Side-chain replacements in a minibinder designed against a bacterial glyoxalase

The target was a bacterial glyoxalase.

Target sequence: MEDPKDKAEKSTSPIDTTPKVTGIGGIFFFSDNPQETKEWYAKNLGLETNEWGSTFESRDVNKPDEINYLQWSLFKKGSEYFSPSKKDFMINYRVQNIEGLVDKLKQNGVTILDSITSYDYGKFVHIMDAEGNKIELWEPC

Starting binder sequence: EEEEDEARKLAEKAGKEALDEFYKSLIWLRLYMRRSKDYEKILSAAEKLLKKIEKHSDHHHHHSEEHKELADMAEKLIEKVEKKM

Computed backbone of the complex, before any changes:
Amino acid sequence: MEDPKDKAEKSTSPIDTTPKVTGIGGIFFFSDNPQETKEWYAKNLGLETNEWGSTFESRDVNKPDEINYLQWSLFKKGSEYFSPSKKDFMINYRVQNIEGLVDKLKQNGVTILDSITSYDYGKFVHIMDAEGNKIELWEPC
Amino acid sequence: EEEEDEARKLAEKAGKEALDEFYKSLIWLRLYMRRSKDYEKILSAAEKLLKKIEKHSDHHHHHSEEHKELADMAEKLIEKVEKKM
């Protein structure tokens, strides 16, 4: 029982299925004129923009061979995407084990707005936090 | 008359929610293309999405600019995927 560090590192790195947030997958906010706003960010902040918005890339310090993506996108004011939130933004959190996470959220009495929806590009579910922010949870495939 | 107005508002809300779902799907499918090399699956999903947008456009003429933008996004996604294949 000299050093369990090597076993702990191996057991937590490759197969950690603990239901939790693993990062931010998306930043979405309302704009009156999404095209003009994207041009403003490109001109003034150097953001690389296209029809879908902008995508930020990073690497997890514990999984340096993997690229993580954060999507930055604008929704035109009037969209129902953030409903029932009255806020002008929504954060998408990248998660692991979304089914286990939803089970925990139900046990904790968190408001869950819909069912887990599966797409080819991942699973999604929406919840409300304690301050009325709508949150999108996303488990990539 | 007033009950009919309530029903019309619910149908309009559902139509807007479909537009939001198309836009969301295009965003995430485009992002998925960066993570996956299964281009046949991505192409199939993008083509199905374009068909849904076009079908929705046939029933919701007052959203014509939104449908045009979404269809253009879907077509550009299809072109990008085809170039990778």

Nothing was tested at the bench, and all structures and effects on binding are computed predictions.

The first mutant changed the binder's helix 1, with E to S at position 17 and W to F at position 28. E17 had rested against target E80, and W28 against target F28, N92, Y121, F124 and W138. Next to the starting design, it was predicted to bind better and became the current lead. S17 made no lasting contact, while the new phenylalanine kept all the aromatic partners and lost N92. A smaller ring may suit this cluster, though removing an acid beside target E80 could also have helped.

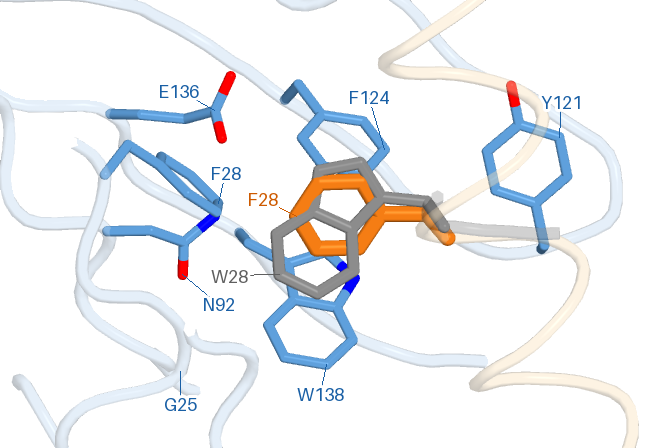
W to F at position 28 near target F28, Y121, F124 and W138, with the old side chain gray, the new one orange and target residues blue. The close-ups each come from a single predicted structure, whose polar contacts are dashed; the text counts only contacts that most of the models share.

Mutant 2 combined Y to E at position 23, F to M at 28 and R to A at 35, all in helix 1. Y23 had touched target F75 and hydrogen-bonded to the L74 backbone, binder F28 had occupied the aromatic cluster, and R35 had reached target Y69, P140 and C141. The replacements were expected to weaken binding. E23 kept only F75, M28 lost target F28, and A35 kept only Y69, so any of these losses could have contributed.

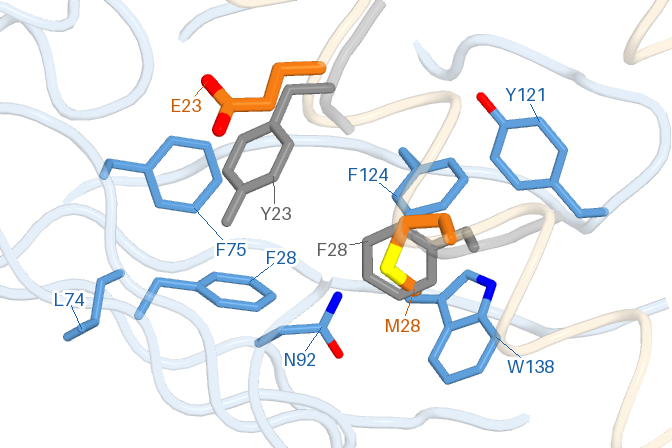
F to M at position 28 and Y to E at 23, near target F28, L74, F75 and W138.

Mutant 3 carried K to V at position 24 and Y to F at 32 in helix 1, with A to N at 45 in helix 2. K24 had contacted target Y81 and F124 and formed a salt bridge with E136, Y32 had touched target Y121, and A45 had no steady partner. In the model, the set made the binder stickier toward the target, and all three were carried forward in the current lead. V24 lay against target F75 and Y81, F32 retained Y121, and N45 hydrogen-bonded to target D120. The nonpolar contact and added hydrogen bond plausibly outweighed the lost salt bridge.

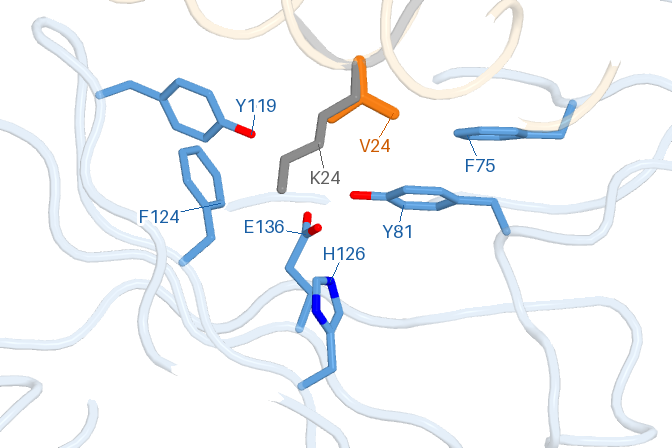
K to V at position 24, near target F75, Y81, F124 and E136.

Mutant 4 introduced Y to N at position 23, F to S at 28 and L to S at 29. These helix 1 residues had met target L74 and F75, the aromatic cluster and Y121, respectively. Compared with the current lead, it was predicted to bind far worse. No reliable bound arrangement emerged, probably because small polar side chains removed much of the hydrophobic binding surface.

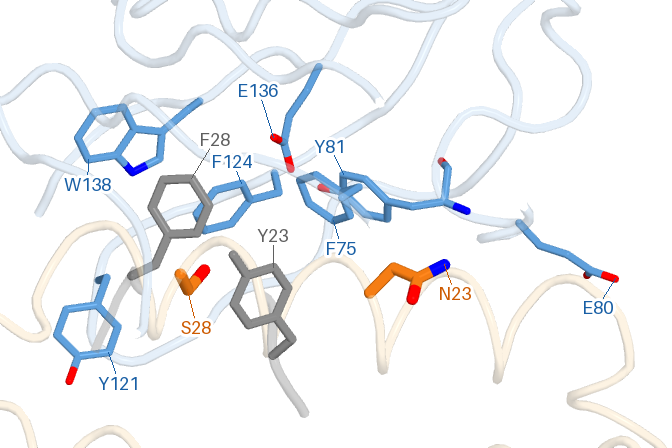
F to S at position 28 and Y to N at 23, with target F75, Y121, F124 and W138.

Mutant 5 paired D to N at position 20 with R to S at 35, toward opposite ends of helix 1. D20 had hydrogen-bonded to target S79 and the E80 backbone and touched Y81, while R35 had lain against target Y69 and P140. The pair was expected to reduce affinity. N20 lost the backbone bond and S35 lost P140. A neutral amide may suit the target's S79 loop less well than a carboxylate, which readily accepts hydrogen bonds.

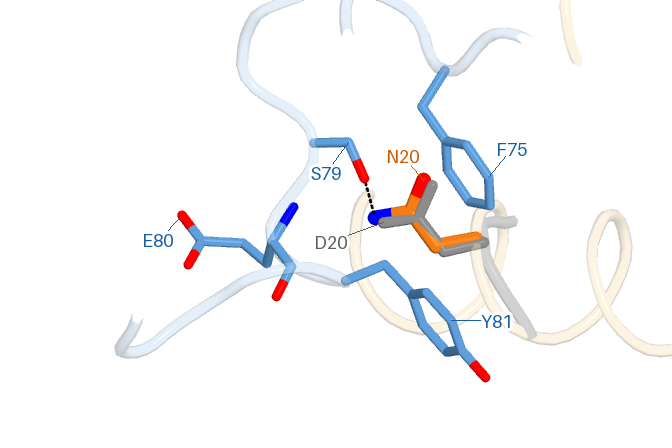
D to N at position 20, near target S79, E80 and Y81.

Mutant 6 had F to M at position 28, in the aromatic cluster, and M to L at 73, where helix 3 met target E51 and W52. These made the modelled binder far less sticky. L73 kept both partners, but M28 again lost target F28, and binder L26 and I27 lost contact with target W52. A flexible methionine probably replaced the flat ring poorly.

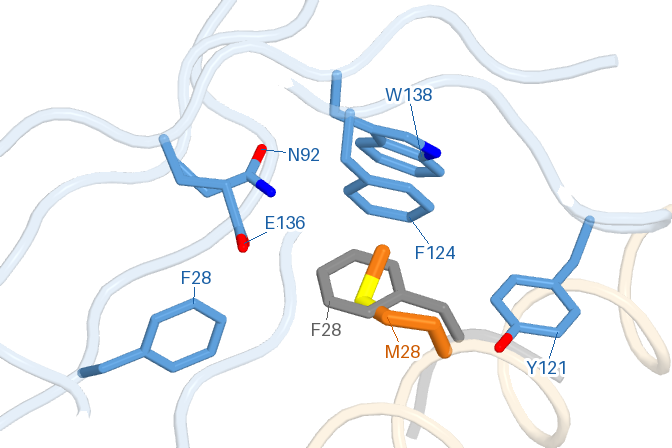
F to M at position 28, among target F28, Y121, F124 and W138.

Mutant 7 combined L to K at position 10, V to H at 24 and M to L at 73. L10, early in helix 1, had no steady contact, V24 had touched target F75 and Y81, and M73 target E51 and W52. Predicted binding was about equal to that of the current lead, which was retained. K10 stayed unengaged, while H24 gave up F75, reached target F124 and hydrogen-bonded to E136, apparently an even trade. L73 again kept its partners, pointing to position 28 as the problem in mutant 6.

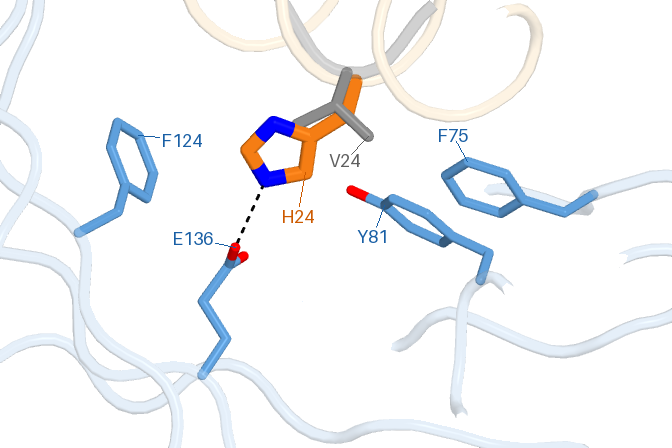
V to H at position 24, near target F75, Y81, F124 and E136.

Mutant 8 carried Y to E at position 23, V to H at 24 and R to I at 34. In the current lead, these helix 1 residues met target L74 and F75, F75 and Y81, and T55 and Y69, respectively. The combination was expected to weaken binding. H24 hydrogen-bonded to target Y81 and E136, but E23 lost L74 and I34 lost T55. Since H24 had been tolerated and E23 had already appeared in a setback, losing the tyrosine ring was a likely cause.

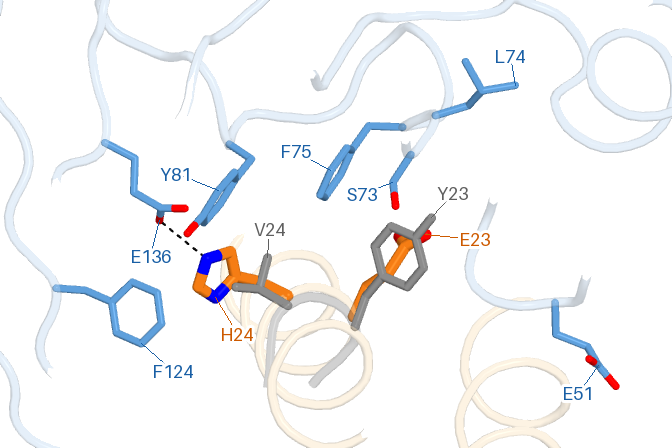
V to H at position 24 and Y to E at 23, near target L74, F75, Y81 and E136.

Mutant 9 introduced S to D at position 25, L to E at 29 and F to M at 32. All three helix 1 residues had contacted target Y121, S25 through a hydrogen bond. The changes left the binder less sticky in the prediction. Each still reached Y121, but E29 lay close to target D120, suggesting repulsion between the acids as well as poorer nonpolar cover for the ring.

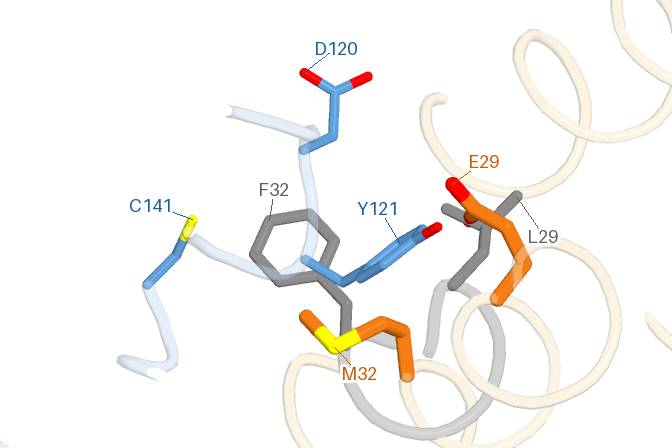
F to M at position 32 and L to E at 29, near target D120 and Y121.

Mutant 10 paired F to M at position 32, beside target Y121, with K to R at 41, where helix 2 touched target D120. It was predicted to bind about as well as the current lead and was not adopted. M32 touched both target residues, and R41 formed a salt bridge with D120 without evident benefit. Tolerance of M32 suggested that the added acids had been responsible in mutant 9.

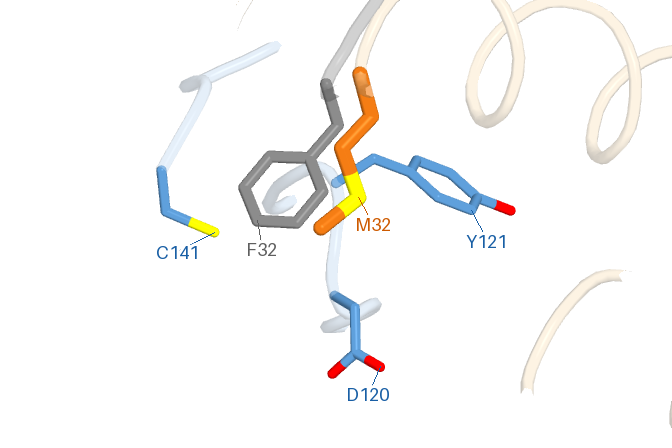
F to M at position 32, near target D120 and Y121.

Mutant 11 had E to W at position 21 and L to A at 29 in helix 1. E21 had lacked a steady partner, and L29 had rested on target Y121. The pair was expected to lower affinity. W21 gained contact and a hydrogen bond with target Y119, but A29 only grazed Y121. The shortened side chain probably cost more than the tryptophan supplied.

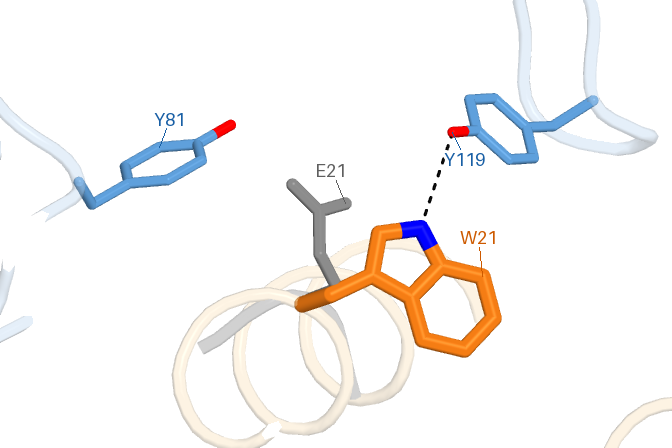
E to W at position 21, near target Y81 and Y119.

Mutant 12 combined D to Y at position 20, V to Y at 24 and R to F at 30. Along helix 1, D20 had bonded to target S79 and E80, V24 had touched target F75 and Y81, and R30 had lain on target W52 while bonding to T55. The modelled binder became much less sticky. Y24 reached target F124 and E136 much as histidine had, but Y20 and F30 lost their predecessors' hydrogen bonds. Bulky rings probably suited these polar positions poorly.

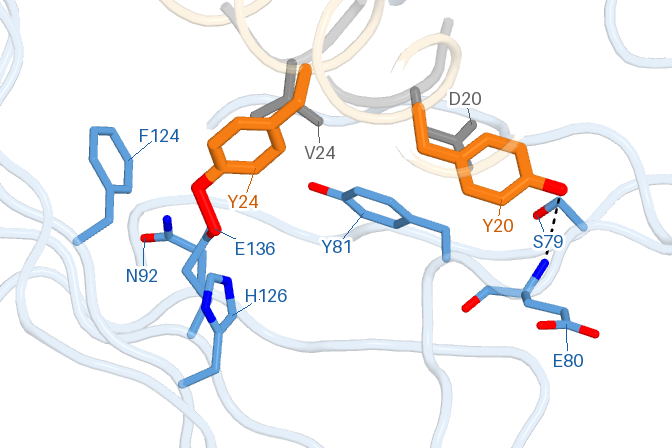
D to Y at position 20 and V to Y at 24, near target S79, E80, Y81 and E136.

Mutant 13 carried E to S at position 3, V to H at 24 and R to S at 35 in helix 1. E3 had no steady contact, V24 had met target F75 and Y81, and R35 target Y69 and P140. Its predicted binding roughly matched the current lead, which stayed. S3 remained unengaged, H24 again bonded to target E136, and S35 kept only Y69. Tolerance of S35 implicated N20 in mutant 5, although the lost E80 backbone bond could not be the whole explanation, since D20 lost it here too.

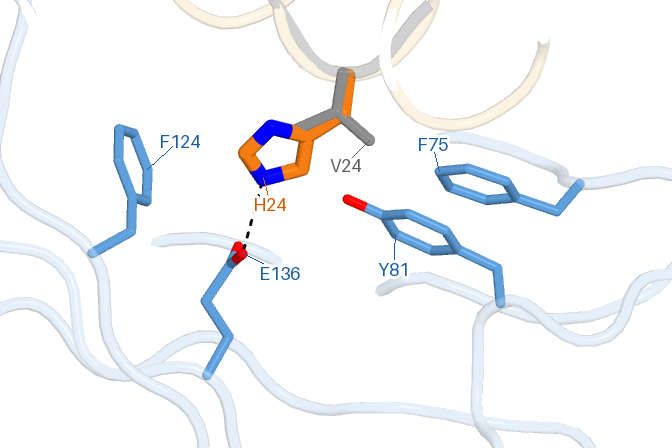
V to H at position 24, with target F75, Y81, F124 and E136.

Mutant 14 introduced F to M at position 28, R to K at 30 and L to M at 31, midway along helix 1. The old residues had contacted the target's aromatic cluster, W52 and T55, and W138, respectively. The set was expected to weaken binding greatly. M31 added target Y69 and Q71, but K30 lost the T55 bond, and M28 kept target F28 while losing W138. Methionine again seemed unable to engage the whole cluster.

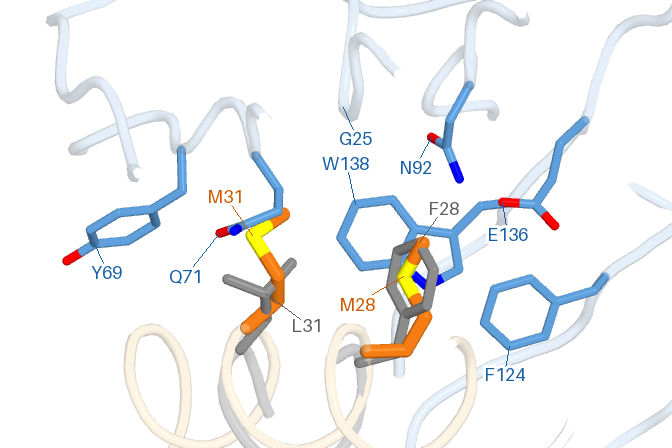
F to M at position 28 and L to M at 31, near target Y69, Q71, F124 and W138.

Mutant 15 paired F to L at position 32, beside target Y121, with L to T at 77, where helix 3 touched target W52. Modelled stickiness hardly changed, and neither replacement was kept. L32 retained Y121, whereas T77 only brushed W52. Position 32 apparently needed no ring, and the contact from position 77 seemed dispensable.

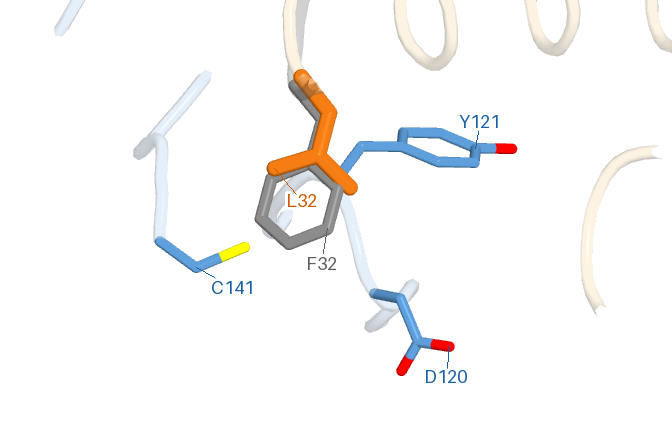
F to L at position 32, near target D120 and Y121.

Mutant 16 had E to I at position 21, F to L at 28 and F to S at 32 in helix 1. E21 had been unengaged, binder F28 had filled the aromatic cluster, and F32 had touched target Y121. Against the current lead, it was predicted to bind far worse. I21 found no partner and S32 still reached Y121, but L28 lost target F28 and W138. Leucine was probably too short to span the cluster, although polar S32 may have added to the loss.

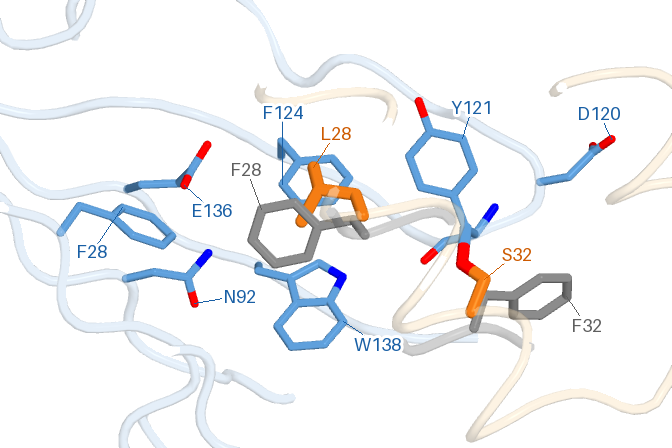
F to L at position 28 and F to S at 32, near target F28, Y121, F124 and W138.

Mutant 17 combined K to Q at position 16 with R to Q at 34 in helix 1. K16 had just skimmed target G78, and R34 had rested against target T55 and Y69. The pair was expected to leave binding essentially unchanged and was not adopted. Q16 settled against target G78 and S79, while Q34 kept only Y69. Neither position appeared to need a positive charge.

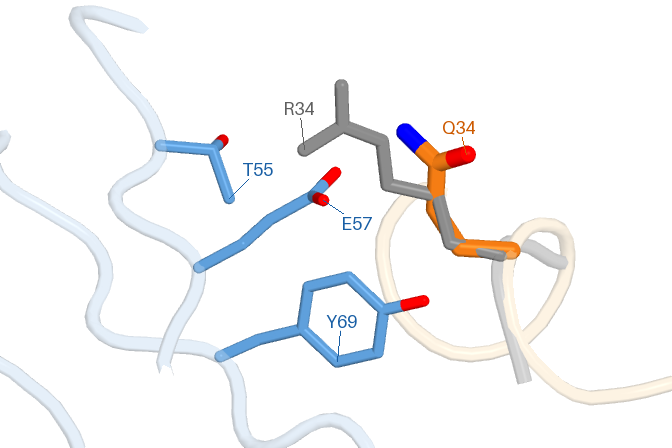
R to Q at position 34, near target T55, E57 and Y69.

Mutant 3 was the best design overall, with a confidently modelled interface and far better predicted binding than the start. It carried E to S at position 17, K to V at 24, W to F at 28, Y to F at 32 and A to N at 45.

Final binder sequence: EEEEDEARKLAEKAGKSALDEFYVSLIFLRLFMRRSKDYEKILSNAEKLLKKIEKHSDHHHHHSEEHKELADMAEKLIEKVEKKM

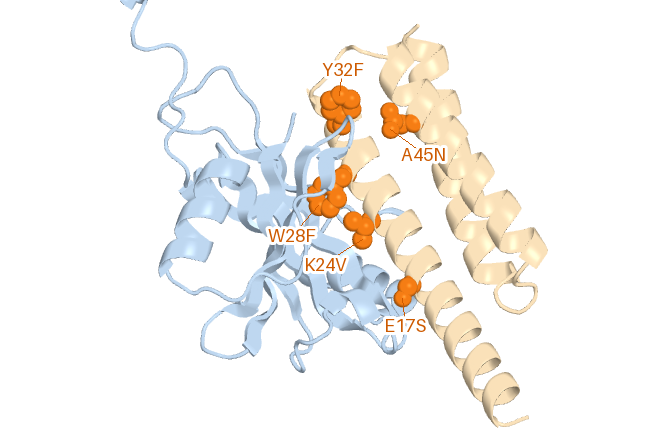
The final complex, with the target pale blue, the binder pale orange and side chains that differ from the start shown as orange spheres.

No replacement was tested alone, so the preferences were inferred from combinations. The predictions favored an interface carried by helix 1, centered on phenylalanine at binder position 28 among target F28, Y121, F124 and W138. They also favored aspartate at 20 beside target S79, tyrosine at 23 against F75, leucine at 29 on Y121, and arginine at 30 along W52. Binder position 24 accepted valine or histidine, and 32 accepted phenylalanine, methionine or leucine. Asparagine at 45, bonded to target D120, belonged to an improving set, while positions 34, 35, 41, 73 and 77 tolerated some change. The predictions disfavored nonaromatic residues at 28, small or acidic residues at 23 and 29, and replacing D20 or R30, even where other changes added contacts.